# Nanobody substitutions against a HicB antitoxin

A phenylalanine on a β-strand, close to a tyrosine and an acidic loop, marks this site on the target, a HicB family antitoxin from a gammaproteobacterial type II toxin-antitoxin system. All structures and effects here come from a prediction model rather than measurement, and may not reflect real binding.

Target: MYDYAIRFEQDDSTPGVAVFCRDLPELNSYGDDKAHAIGEAVDAIESTLSLYVDQRREIPAASQAQPGERVIHLPAVTVAKIALWNEMVRRDMRKADLCRLLGIAQTQGDRLVDFLHNTKMEAMENALSALGLRLSVNIEAA

Starting nanobody: EVQLVESGGGLVQAGGSLRLSCVASGITIENAQIAWYRQPPGNERDWVATIVKVFKTYADSVKGRFTVSRDNAKNTLYLQMNSLEPEDTATYYCWDWKTRIWGQGTLVTVSS

This is the structural model for those sequences.
Amino acid sequence: MYDYAIRFEQDDSTPGVAVFCRDLPELNSYGDDKAHAIGEAVDAIESTLSLYVDQRREIPAASQAQPGERVIHLPAVTVAKIALWNEMVRRDMRKADLCRLLGIAQTQGDRLVDFLHNTKMEAMENALSALGLRLSVNIEAA
Amino acid sequence: EVQLVESGGGLVQAGGSLRLSCVASGITIENAQIAWYRQPPGNERDWVATIVKVFKTYADSVKGRFTVSRDNAKNTLYLQMNSLEPEDTATYYCWDWKTRIWGQGTLVTVSS
């Protein structure tokens, strides 16, 4: 589960709203108001997750939201990238190993775990399938 | 062009103090979301502290000992490190999360 909860903080000495995430303590974001901060939250989370990839760290699961927190729903492709990356970390698999397994160029393999790249879901399904994983999609009321 | 330059590292005895600097160019530190990270020898980079506006957050391992601050006029971020322990030995980096630019790092060695 990767629906991270964020909390908001404000201070009279500065306009705007700061954003923090208990599960991703490295995350730090700022918006003009809560609506703007929520709109920035996906980008802030994705930038933070990119750091985990650069450092070869497993991405933590989201904790249950606490009172006053807002749950951020990540794009399905982003969740697929988290799943792929974490499986690679668990198997001690490097990007080059994934590329060899899939028969793809290094740049294509890099994109599969690049949270800042627009990756097609089909590519994510193929990569996960090569690791014996199956994507299941559930649609819920917002 | 964004550039971050760390300085102030060195050799210090346990219990001592040290202040690191991170001079920014190409961004305005007041509006930036910059963090301190450290990389112990042979290990991965660990998050240390973040400042955005007036808000400061710290890793549990450094709370109460380290303080992050900035000087907007000098476009500089600081890390004040007190009560240093040998486990604090690392190369310290600053990182701008928006541009994903790292500084070159400054080495801190804490001897027992």

Numbering is sequential along each chain. The binder's CDR2 covers target F20 and Y30, while its CDR3 and framework meet a helical stretch around target S47 and L51. Each mutant is compared with the parent, the best design so far.

## F55->N + T57->V + R100->L

The predicted consequence of these substitutions is greatly weakened binding. In the parent, F55 lies against target E9, Q10, D11, A18 and F20, T57 touches target F20, and R100 meets target L116. The mutant has no reliable pose. Losing the aromatic ring is a plausible cause, but the three effects cannot be separated.

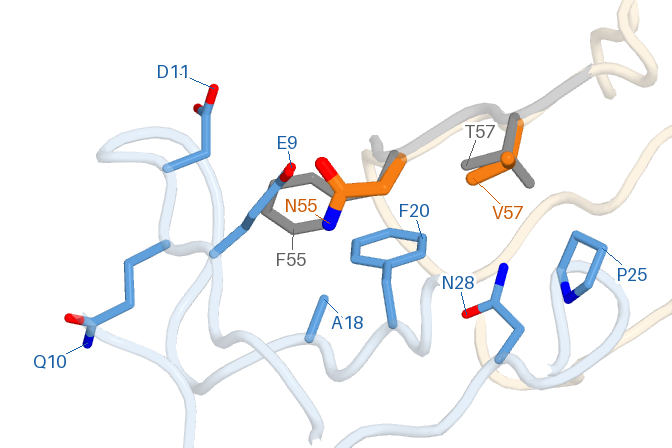
F55->N and T57->V overlaid on the parent's pose near target D11, F20 and N28, with old side chains gray, new ones orange and target residues blue. These views use one predicted model apiece and draw its polar contacts as dashes; the text follows the consensus of the predictions, so the two can differ.

## F55->W

Against the parent, this mutant's predicted binding is judged better. Tryptophan keeps target Q10, D11, A18 and F20, gives up E9 in this model, and reaches T14 and Y30. Binder V54 also gains target T14. The larger ring probably spans this CDR2-facing surface more fully. W55 is carried forward.

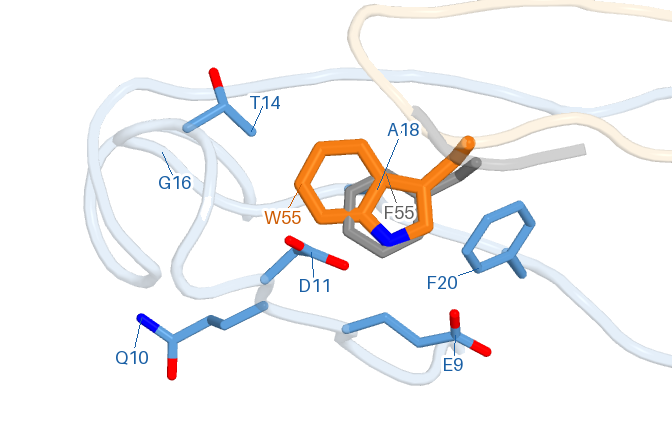
F55->W beside target D11, T14, A18 and F20.

## V54->S

V54->S makes modelled binding weaker. Valine rests on target D11 and T14, whereas serine only hydrogen-bonds to T14. Binder T50 gains a hydrogen bond to target N28, and K53 a contact with target T14, but these apparently do not repay the lost packing.

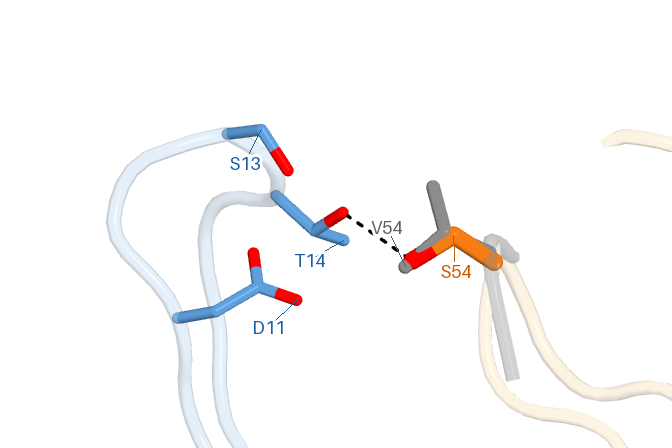
V54->S beside target D11, S13 and T14.

## V54->G

This substitution is annotated as sharply reducing predicted affinity. Glycine removes the side chain that meets target D11 and T14, and no dependable complex emerges. Together with serine, this suggests that the position needs some nonpolar bulk. Glycine may also loosen CDR2.

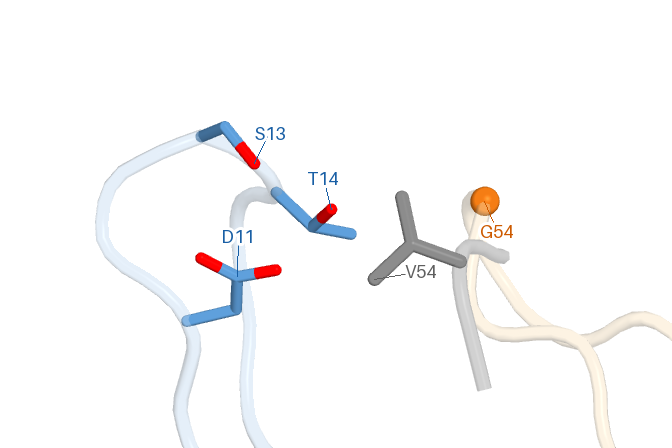
V54->G beside target D11, S13 and T14.

## W55->H

W55->H is expected to lower affinity greatly, and the model cannot place the mutant with confidence. Histidine is smaller and more polar than either tryptophan or phenylalanine, and probably covers target A18, F20 and Y30 poorly.

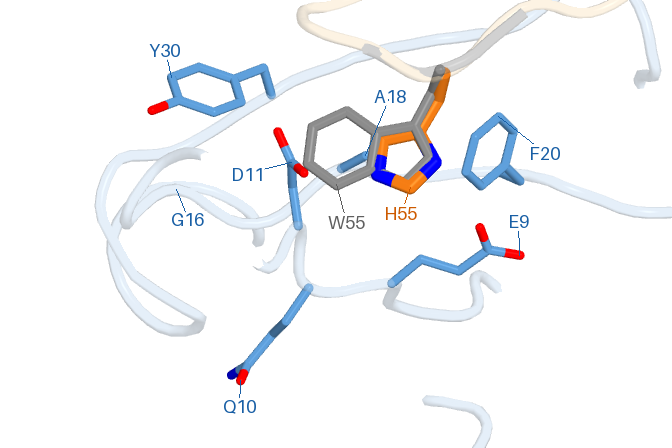
W55->H beside target A18, F20 and Y30.

## R100->I

The predicted consequence is roughly preserved binding. Arginine hydrogen-bonds to target S47 and leans on L116. Isoleucine keeps only the L116 contact, while binder W97 gains a hydrogen bond to the target N28 backbone. A nonpolar contact seems sufficient here, but with no clear gain the parent keeps R100.

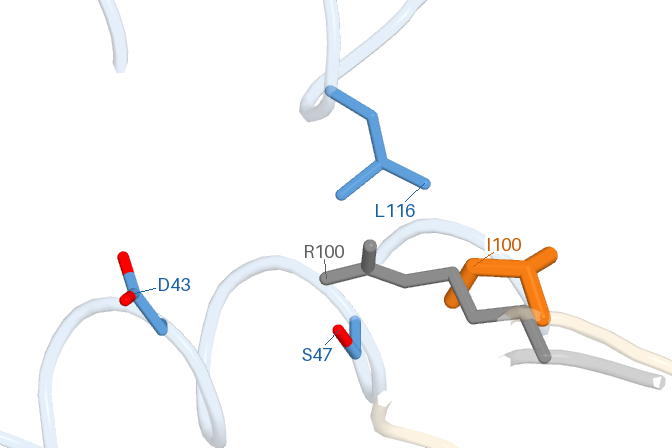
R100->I beside target D43, S47 and L116.

## I34->M + T57->S + W97->F

Compared with the parent, this mutant is predicted to bind better. Position 34, in CDR1, has no lasting target contact either way. T57 rests on target F20, whereas serine only grazes F20, P25 and N28. In CDR3, W97 contacts target E26, L27 and S47, while phenylalanine brushes E26 and T48.

Elsewhere, binder T50 gains a hydrogen bond to the target E26 backbone, and K53 gains packing and a hydrogen bond with target T14. Smaller side chains may let CDR2 settle closer, though no single substitution can be credited. All three are carried forward.

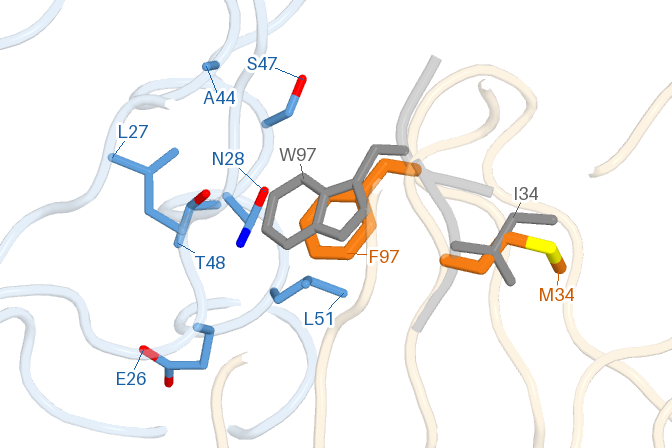
W97->F and I34->M, with target E26, L27, S47 and T48.

## K53->W

K53->W makes computed binding much weaker. The CDR2 lysine lies along target T14 and Y30, hydrogen-bonding to both and to the P15 backbone. The mutant has no trustworthy pose, perhaps because a rigid indole cannot fit where a slender, flexible chain does.

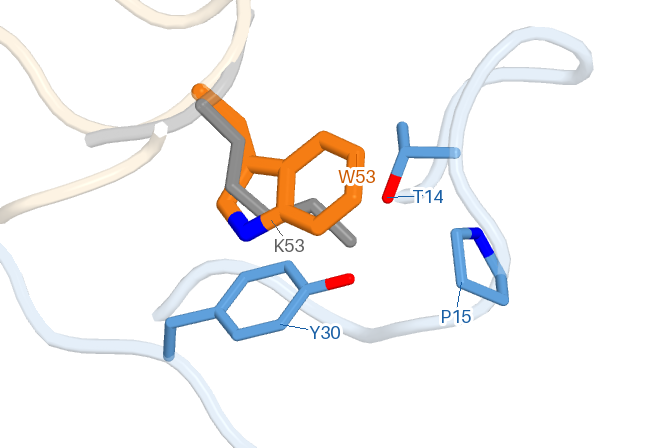
K53->W beside target T14, P15 and Y30.

## T50->I

The predicted annotation for T50->I is strongly affinity-reducing. Threonine sits against target N28 and hydrogen-bonds to the E26 backbone. Isoleucine removes the hydroxyl and adds bulk against this polar loop, either of which could explain why no convincing complex forms.

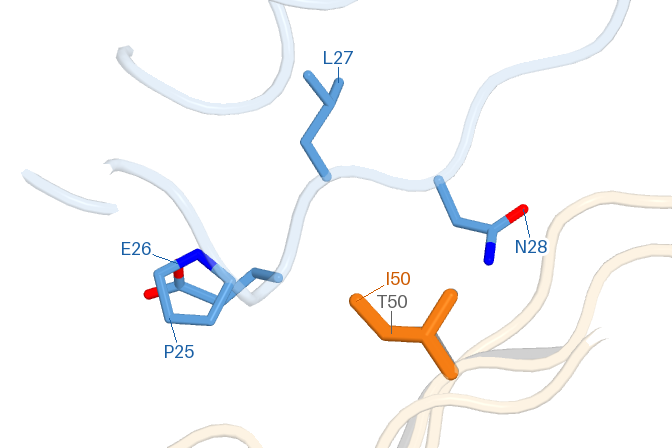
T50->I overlaid on the parent's pose, beside target E26, L27 and N28.

## W55->R

W55->R is expected to cost much of the affinity, and yields no reliable pose. Target E9 and D11 could attract a positive charge, but the tryptophan also covers target A18, F20 and Y30. As with histidine, a broad hydrophobic face appears to be what is missing.

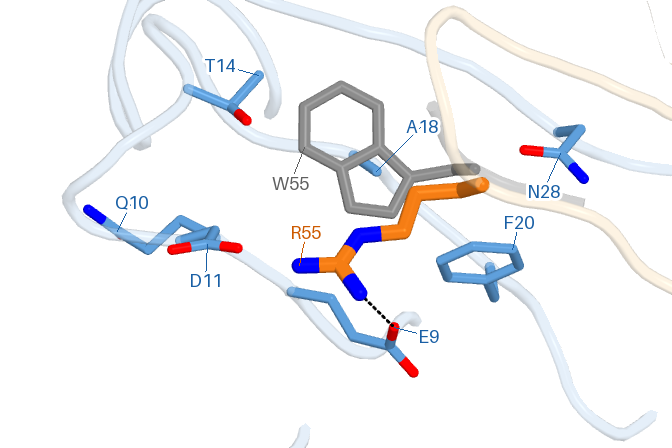
W55->R beside target E9, D11, A18 and F20.

## V52->Q

The modelled consequence is weakened binding. Valine contacts target N28 and Y30, while the longer, polar glutamine moves to S29. Binder Q33 and the W55 backbone gain hydrogen bonds with target N28, but binder E44, K53 and W55 lose target Q55, T14 and E9, respectively. The spread of changes suggests that glutamine shifts the whole binder.

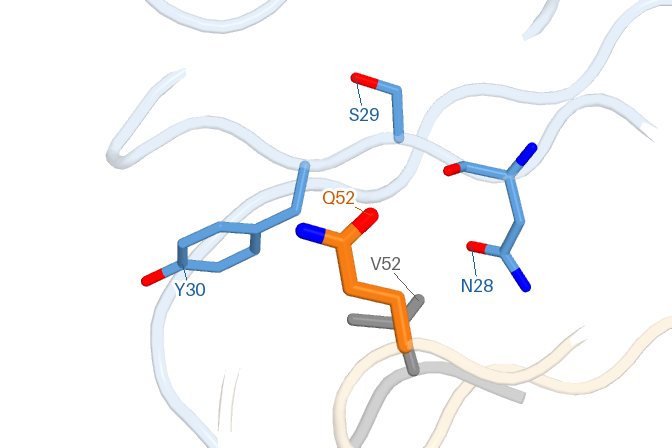
V52->Q beside target N28, S29 and Y30.

## K53->P + S57->N + F97->Y

Against the parent, predicted binding is judged far worse, with no credible pose. Proline removes the lysine's contacts with target T14, P15 and Y30 and constrains the CDR2 backbone. The other substitutions enlarge side chains that only skim the target. Proline is a reasonable suspect, but is not tested alone.

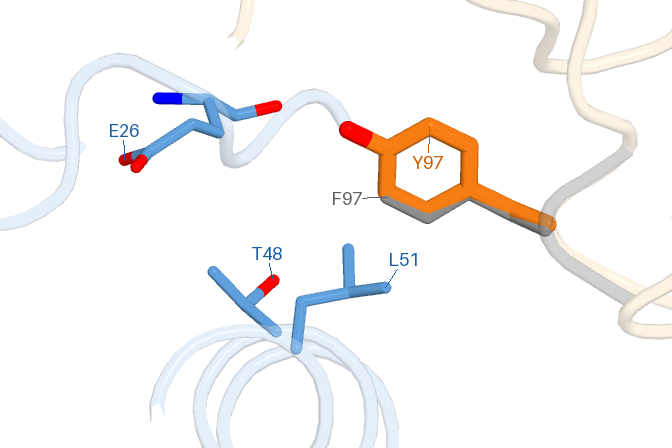
F97->Y overlaid on the parent's pose, beside target E26, T48 and L51.

## K53->R + W55->Y + R100->S

These substitutions make predicted binding far weaker, and the pose becomes uncertain. Arginine keeps the charge near target T14 with a bulkier tip, tyrosine shrinks the ring over target F20, and serine may fall short of target L116. Their individual shares are unknown.

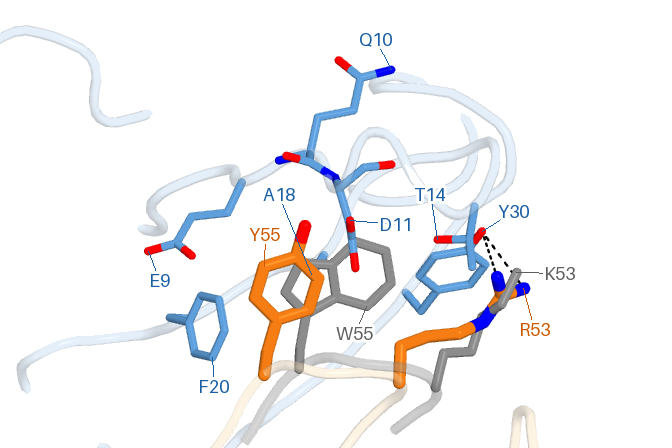
W55->Y and K53->R beside target T14, F20 and Y30.

## R100->D

R100->D is annotated as severely reducing predicted affinity, with no settled pose. Arginine contacts target S47 and L116. Since isoleucine is tolerated, losing the positive charge is unlikely to be the whole cause. A short carboxylate probably suits L116 poorly and may be repelled by target D43.

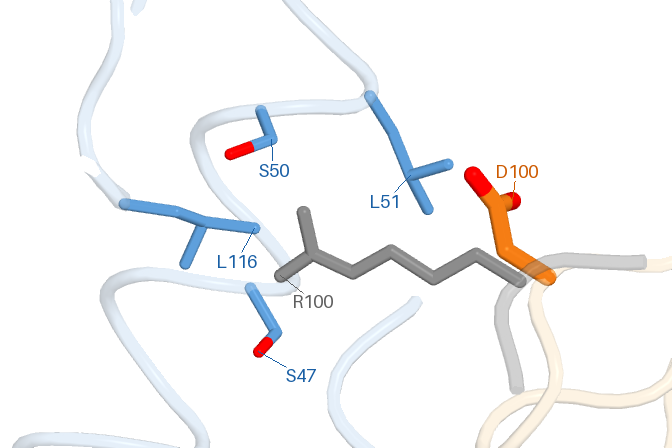
R100->D beside target S47, L51 and L116.

## Q33->T

Q33->T is expected to raise affinity. The CDR1 contact moves from target S29 to N28, where the shorter, branched threonine may fit more snugly. Binder K53 loses its hydrogen bonds to target T14 and Y30, so these appear dispensable. T33 is carried forward.

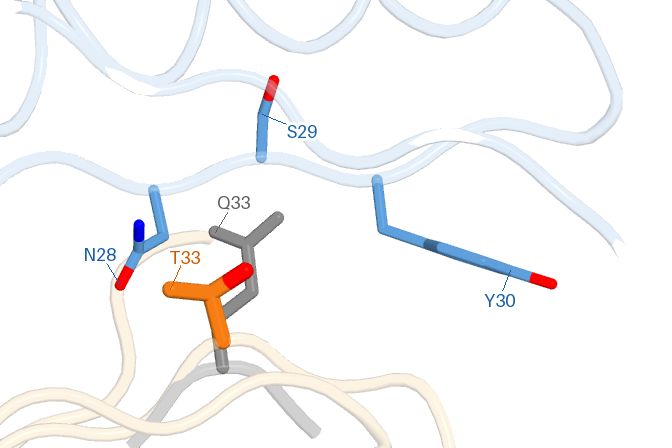
Q33->T beside target N28, S29 and Y30.

## I51->N

The predicted consequence of I51->N is strengthened binding. Both side chains at this CDR2 position make only glancing contact with target N28, so the contacts do not explain the gain. N51 is kept.

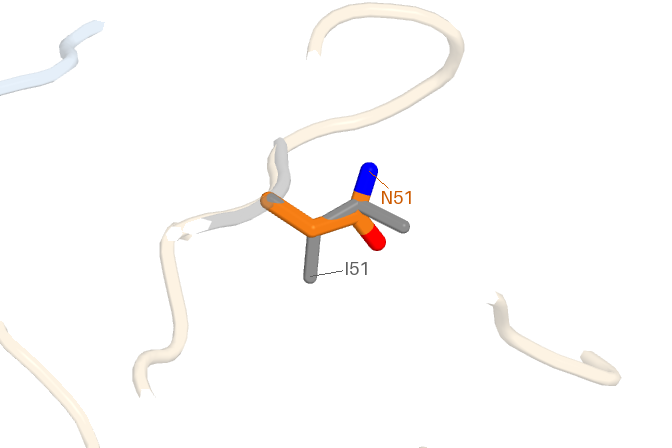
I51->N, with no target residue close enough to draw.

## The resulting design

The best design carries Q33->T + I34->M + I51->N + F55->W + T57->S + W97->F. It is predicted to bind far better than the starting nanobody, with a confidently modelled interface.

Final nanobody: EVQLVESGGGLVQAGGSLRLSCVASGITIENATMAWYRQPPGNERDWVATNVKVWKSYADSVKGRFTVSRDNAKNTLYLQMNSLEPEDTATYYCWDFKTRIWGQGTLVTVSS

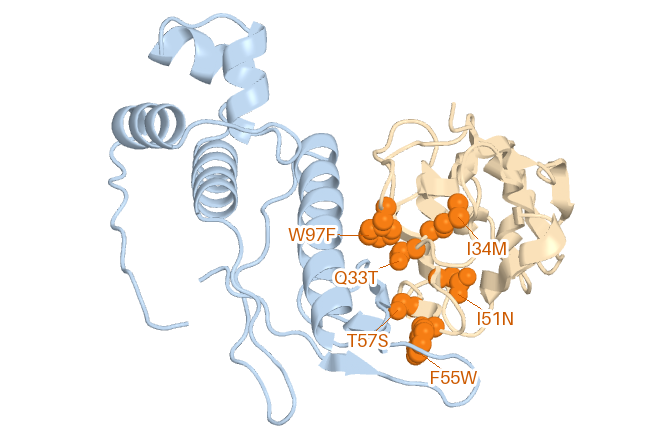
The whole final complex, with the target pale blue, the binder pale orange and side chains that differ from the start as orange spheres.

## What the target wants

The predictions favor a closely fitted CDR2. Binder position 55 does best with tryptophan, spanning target E9 to D11, T14, A18, F20 and Y30. Compact nonpolar valines suit positions 52 and 54, and a slender lysine at 53 lies against target Y30. Threonines at 33 and 50 meet target N28, with T50 also hydrogen-bonding to the target E26 backbone.

At the helices, binder Y37, W95 and W102 surround target L51, and K98 pairs with target E40, though none of these is varied. F97 contacts target L27, A44 and S47. Position 100 accepts arginine or isoleucine against target L116, and arginine also forms a salt bridge with target D43 in the final model.

The predictions disfavor histidine or arginine at binder position 55, serine or glycine at 54, tryptophan at 53, glutamine at 52, isoleucine at 50 and aspartate at 100. New hydrogen bonds do not appear to compensate for lost CDR2 packing.